A binder to this site on THAP domain containing 4 from Callorhinchus milii faces a mixed chemical problem. Aliphatic and aromatic side chains lie beside charged residues and the polar backbone of strands and loops, so covering the nonpolar surface also means accommodating groups that would otherwise hydrogen-bond with water. All structures and effects on binding described here are computed, not measured.

Target sequence: MASEPAQTCVHIHPAIEPLWWMLGTWISESPGEGSFPSIRPFTYLEKVQITYVGQPMLNFSFNAFDPDTKKPMHRESGFIRIKPGTNKVAFISAQNTGVVEIEEGEVKDRELTLASQSVNRMSFAKEPHVQQITRTFRLTAEGKLEQTVFMATDQQPLTQHLHITYTRSP

Starting minibinder, 79 residues: MDLVDMLLPGFSEEQKAKMRKVYALMSEEDKKKFEYYAKNPKLYGGIQNAAIVFQFGALQKAREEGNKEIESLLKKILQ

This is the structural model for those sequences.
Amino acid sequence: MASEPAQTCVHIHPAIEPLWWMLGTWISESPGEGSFPSIRPFTYLEKVQITYVGQPMLNFSFNAFDPDTKKPMHRESGFIRIKPGTNKVAFISAQNTGVVEIEEGEVKDRELTLASQSVNRMSFAKEPHVQQITRTFRLTAEGKLEQTVFMATDQQPLTQHLHITYTRSP
Amino acid sequence: MDLVDMLLPGFSEEQKAKMRKVYALMSEEDKKKFEYYAKNPKLYGGIQNAAIVFQFGALQKAREEGNKEIESLLKKILQ
């Protein structure tokens, strides 16, 4: 009897190991909190999808919506790349505000800390213009994903802007 | 279909055999986690994601606990 061809083997790029905890479908556990000195405090709900793409990176999408009306708010998508054999991470993002930016930092112990390296925008982006972004992702002991975002504009120094906790969702 | 077949579709029979050894060596708590991942893949973004999250999570736990046998088996599956 002729031998059967070997079964296909799933290959998981070993470089993504430090980021394993981010993979999944996530929904806000309770409304996230947004604030900034020039705007009224607000809340938001958010769905997050983070998936493996067969390379040393993850694909992400963040889709925020109003807790009451369910109208779309902030949207952001891109890639979270890791330099193979290191804990060095790049967060590459395009926002529906017309901002395109790259953050870099390090992952350690289920915490990813990032700071902007470049922030660009479409020519008709509204003022004030975002100048700096930092963010932290963390997986809590309870298995919740936490995100905190700090922002600076041409009119305000780096200030906490967003905080939200997610739980896994189908 | 057994839990290994459910969680690791598309993996080779050699990889699945190693995972069955891992499963047999696991605590009852970890076996319940295995079952949870296998039955709830959408929580992790699909079955491929679920398999990845489970395997790297188990690898990290094996390293923390000094369980060299589980660590070695998982490394061989993940190569």

In the starting model, binder helix 4 lays I52, V53 and F56 across a patch formed by target I12, I16, W20, L23 and Y52. On the same helix, N49 hydrogen-bonds to the target backbone and R63 pairs with target E17. Binder loop residues L43 and Y44 run along target G24 and T25. Each mutant is compared with the parent, the best design up to that point.

E13D, in binder helix 2, leaves predicted binding essentially unchanged. Neither glutamate nor the shorter aspartate makes a lasting contact with the target, and the charge is conserved. The replacement is not kept.

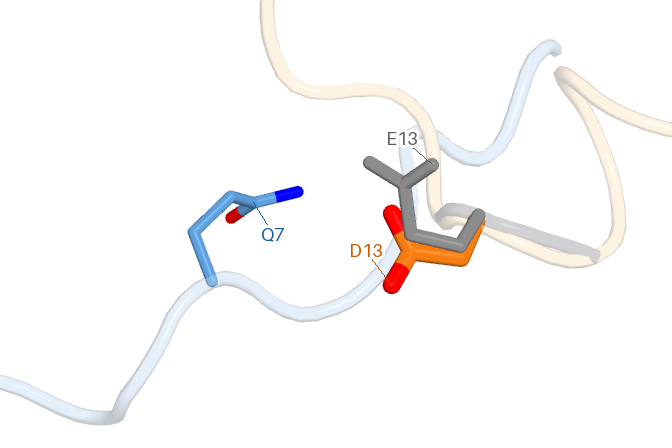
E13D with target Q7; in the close-ups, the old side chain is gray, the new one orange and target residues blue. Only one of the repeated predictions is pictured each time, with dashes for its possible hydrogen bonds; the text counts only contacts that most of the models share.

The calculation is indifferent to K42Q, in a binder loop. Lysine only grazes target T25 and S169, whereas glutamine rests on P170 and makes a backbone hydrogen bond to T25. Binder G10 also gains a backbone bond with target C9. These additions bring no net advantage, and the parent stands.

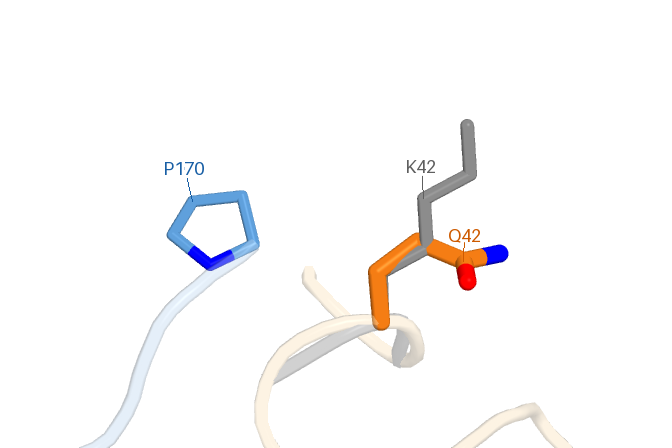
K42Q shown with target P170.

Q60M, in helix 4, has a neutral predicted effect. Glutamine lies at the fringe of target W20 and R110, while methionine settles against E17. A nonpolar chain probably gains little beside a carboxylate, and Q60 is retained.

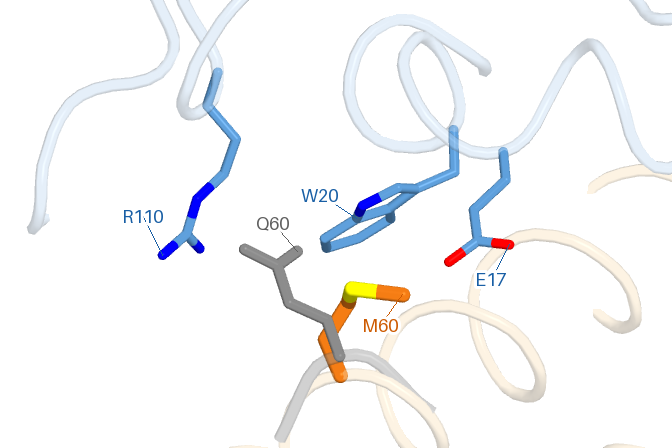
Q60M with target E17, W20 and R110.

I52V, also in helix 4, is expected to leave affinity about the same. Although a carbon smaller, valine still meets target I12, L23 and Y52. Binder K42 gains a backbone hydrogen bond to target T25, and binder Q48 reaches target Y52. The parent keeps isoleucine.

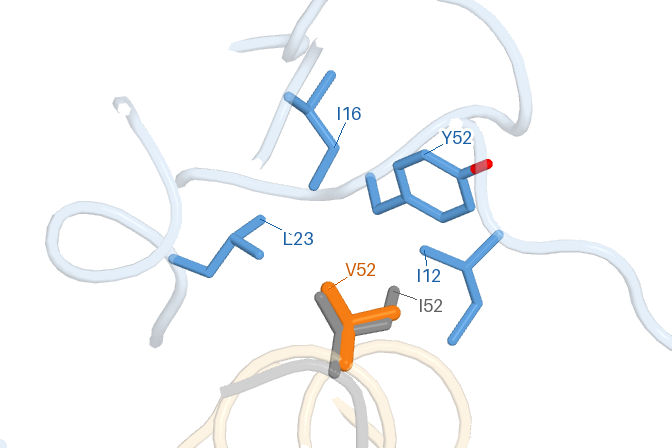
I52V among target I12, I16, L23 and Y52.

Combining E13D with the loop replacement L43K makes no appreciable difference to the prediction. Binder position 13 again has no stable partner. Leucine bonds backbone to backbone with target T25 and lies against R168, S169 and P170, all of which lysine merely brushes. The contacts do not explain why this loosening is tolerated, and neither replacement is adopted.

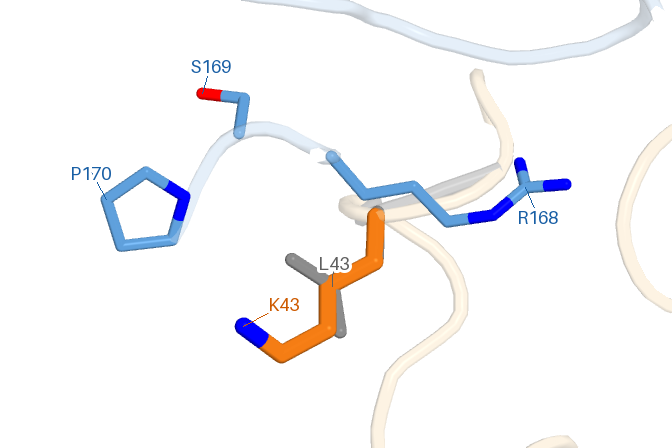
L43K with target R168, S169 and P170.

N49Y, in helix 4, is strongly disfavored by the calculation. The parent's asparagine sits on target L23 and hydrogen-bonds to the backbone of I50 and Y52. The mutant cannot be placed reliably on the target, plausibly because a bulky ring cannot reproduce the bonds of a compact amide.

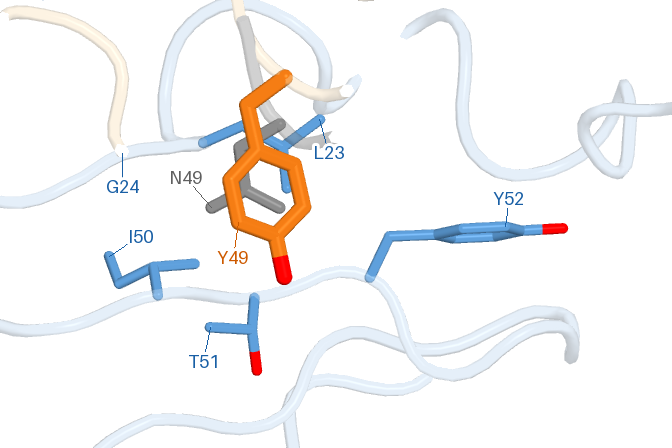
N49Y with target L23, G24, I50, T51 and Y52.

For the loop replacement G45Y, the predicted effect is large and negative. Glycine lightly touches target G24 and T25, and the tyrosine mutant has no dependable binding geometry. There may be too little room beside the target strand, or the loop may need glycine's conformational freedom.

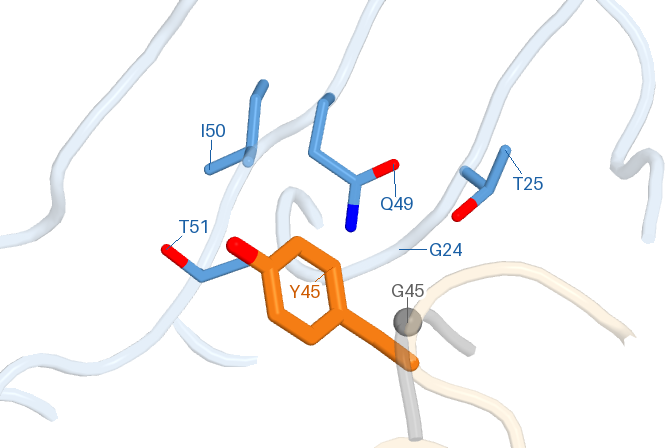
G45Y laid onto the parent's pose, with target G24, T25, Q49, I50 and T51.

Together, F11Y and F56N are expected to reduce affinity sharply. In the parent, loop residue F11 covers target V10 and I12, while F56 spans target I12, I16, E17 and W20. The mutant's placement is uncertain. Loss of the broad aromatic contact at 56 is a plausible cause, but it cannot be separated from the added hydroxyl at 11.

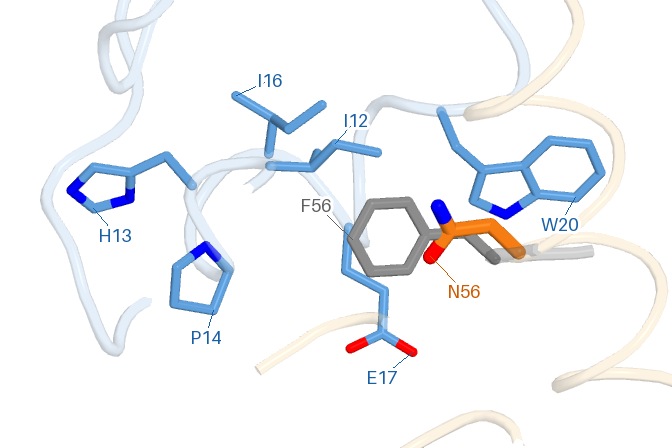
F56N with target I12, I16, E17, W20 and their neighbors.

Y44F, in the loop along the target strand, has a positive predicted effect, and this mutant becomes the parent. Both rings lie against target R168. The backbone hydrogen bond to target G24 is not seen in this model, so no added contact accounts for the gain. One possibility is that the hydroxyl costs some solvation without finding a partner.

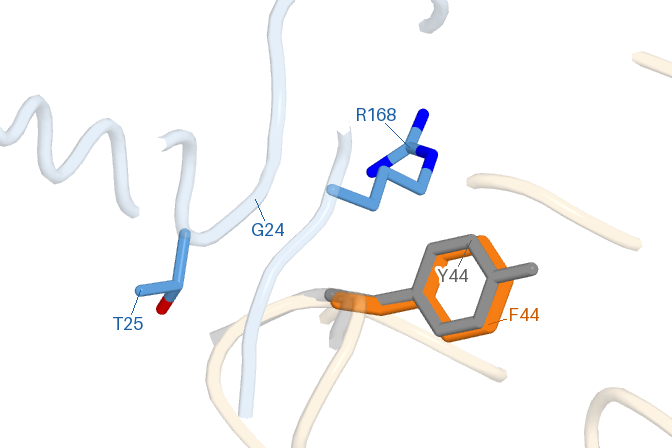
Y44F with target G24, T25 and R168.

The helix 4 pair Q60I and R63Q is heavily disfavored in the calculation. In the current parent, Q60 hydrogen-bonds to target W20 and R63 forms a salt bridge with target E17. Isoleucine cannot make that bond, glutamine lacks the charge, and no trustworthy complex emerges. Either loss could be responsible.

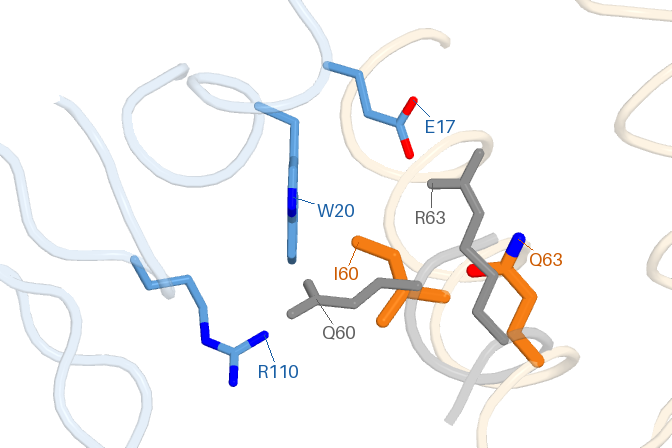
Q60I and R63Q with target E17, W20 and R110.

I52V, now made in the F44 parent, is expected to reduce affinity. Valine again preserves the contacts with target I12, L23 and Y52, and binder Q48 again gains contact with target Y52. The contacts do not show why a previously neutral replacement now carries a cost; any benefit of isoleucine's extra bulk appears to depend on the background.

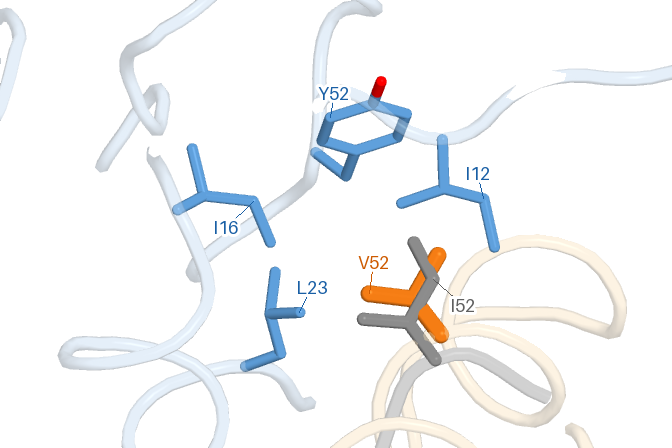
I52V in the F44 background, with target I12, I16, L23 and Y52.

F56Y with G57A, adjacent in helix 4, is favored by the calculation, and both are carried forward. Tyrosine keeps target E17 and W20 but gives up I12 and I16, while alanine presses on W20, which glycine scarcely reached. Binder F11 gains contact with target I12 and binder Q48 with target Y52, although binder Q60 loses its bond to W20. Alanine may help by filling space and stabilizing the helix, but neither replacement is tested alone.

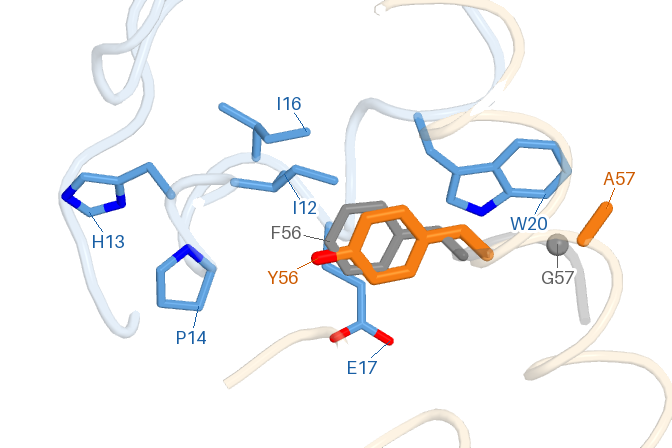
F56Y and G57A with target I12, I16, E17, W20 and nearby residues.

N49T has a strongly negative predicted effect. Threonine maintains the contact with target L23 but loses the hydrogen bonds to the backbone of I50 and Y52. Taken with N49Y, this suggests that the position depends on the reach and geometry of the asparagine amide, which a hydroxyl does not supply.

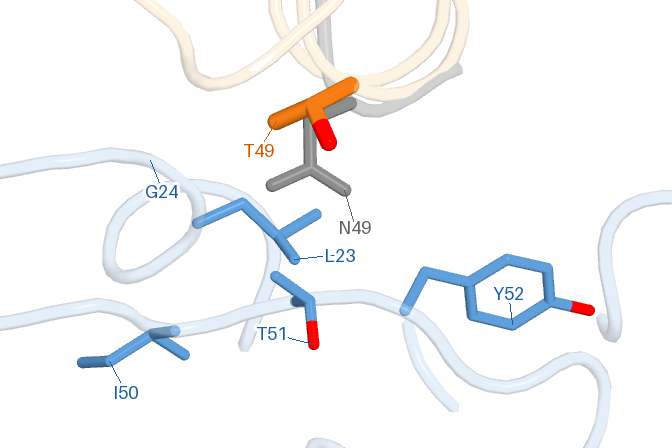
N49T with target L23, G24, I50, T51 and Y52.

Q55M, in helix 4, is expected to enhance affinity and joins the parent. Both side chains make only glancing contact with target I12, so the contacts offer little explanation. Methionine may suit the edge of this nonpolar patch better than an amide does.

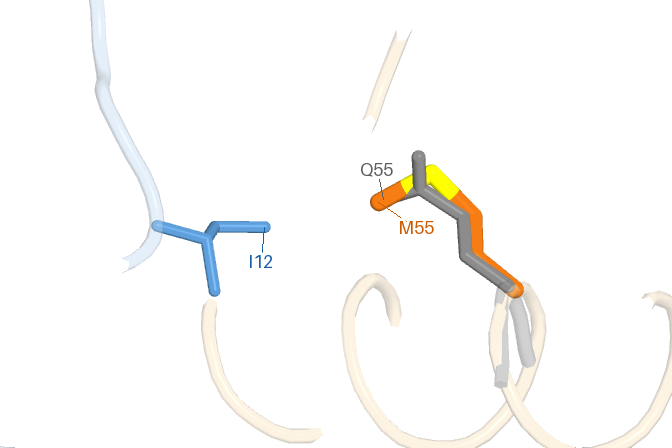
Q55M shown with target I12.

For the loop replacements F11W and F44Q, the predicted effect is negative by a wide margin. Tryptophan retains the contacts with target V10 and I12. Glutamine lies against target G24 and R168, exchanging the backbone pairing with G24 for hydrogen bonds to the backbone of T25 and S169. Binder Q15 gains a bond to the target V10 backbone, but binder K42 and I52 lose target P170 and I16, respectively. The new polar bonds apparently do not compensate, though the cost cannot be assigned to either replacement.

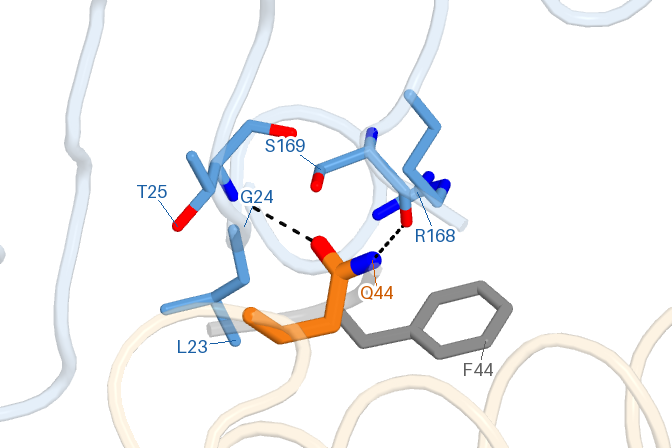
F44Q with target L23, G24, T25, R168 and S169.

F44L is disfavored by the calculation. Leucine still touches target R168, but the backbone bond with G24 disappears. Binder K42 and L43 also lose their backbone bonds to target T25, and K42 leaves target P170. A flat aromatic ring may hold this loop against the strand better than a branched aliphatic chain.

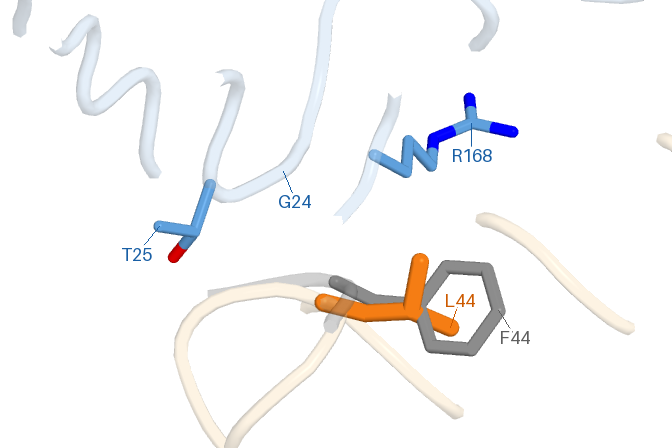
F44L with target G24, T25 and R168.

Q15F, in helix 2, combined with G45Q is expected to reduce affinity greatly. Binder position 15 trades faint contact with target C9 and V10 for packing against H11. The new Q45 meets target G24, T25, Q49 and T51, hydrogen-bonding to T25 and Q49. However, binder F44 loses its backbone bond with target G24, and binder K42 loses target P170. A side chain at 45 may displace the loop, although Q15F could also contribute.

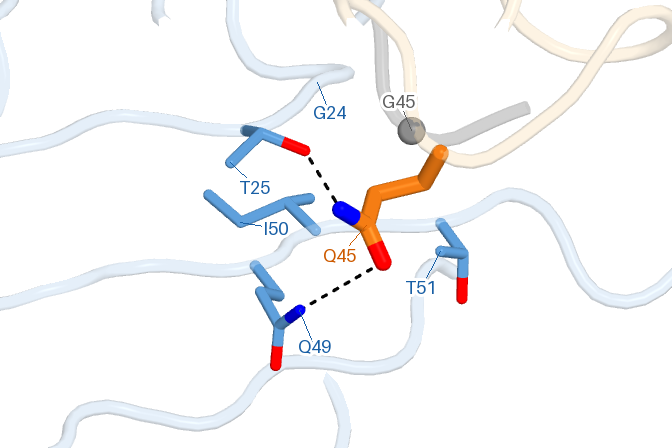
G45Q with target G24, T25, Q49, I50 and T51.

The mutant carrying G45N and Y56N has a negative predicted effect and is set aside. N45 rests on target G24 and hydrogen-bonds to Q49, and binder N49 gains a bond to target T51, yet binder F44 again loses its backbone pairing with G24. N56 keeps target W20 but not E17. Both loop displacement and loss of the ring are plausible causes.

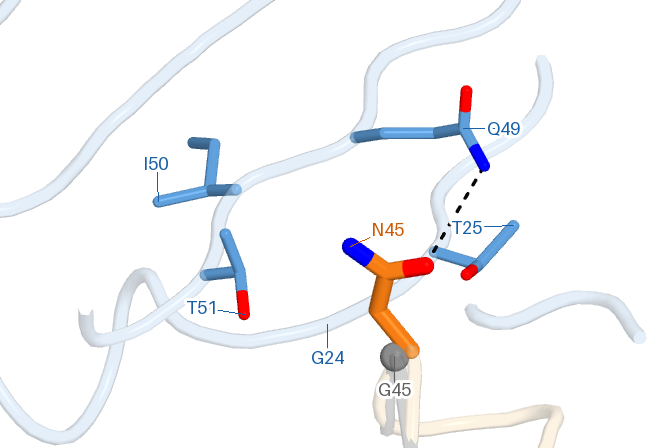
G45N with target G24, T25, Q49, I50 and T51.

The best design carries Y44F, Q55M, F56Y and G57A. The calculation favors it by a large margin over the starting design and models its interface with confidence.

Final sequence: MDLVDMLLPGFSEEQKAKMRKVYALMSEEDKKKFEYYAKNPKLFGGIQNAAIVFMYAALQKAREEGNKEIESLLKKILQ

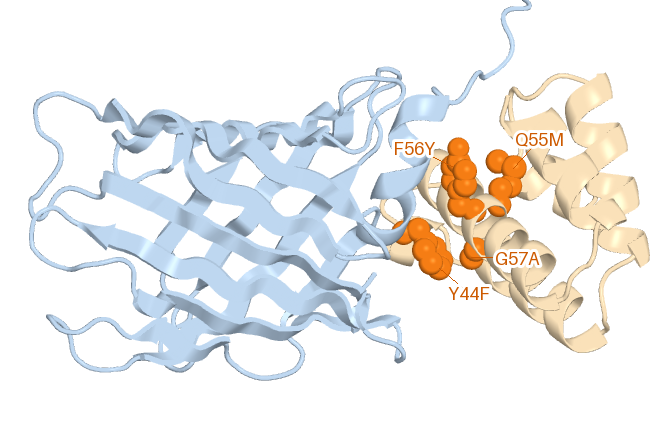
The final complex, with the target pale blue, the binder pale orange and side chains that differ from the start as orange spheres.

The predictions favor a binder that combines a largely nonpolar helical face with precise bonds to the target backbone. On binder helix 4, this means isoleucine at 52 and valine at 53 over the patch around target L23, and an aromatic ring at 56 against target W20, best seen as tyrosine paired with alanine at 57. Methionine is preferred to glutamine at 55. Asparagine at 49 bonds to the backbone of target I50 and Y52. Binder Q60 and R63, which in the final model engage target R110 and E17, are best left polar and charged, although R63 is never tested alone.

In the binder loops, the predictions favor phenylalanine at 44 against target R168 and glycine at 45, with residues 42 to 44 hydrogen-bonding through their backbone to target G24 and T25. Binder F11 covers target V10 and I12, but its own preference is not isolated. The changes to avoid are a side chain at 45, loss of the amide at 49 and loss of the ring at 44 or, less certainly, 56. Extra hydrogen bonds bring no predicted benefit in the mutants that gain them while losing the loop's backbone pairing.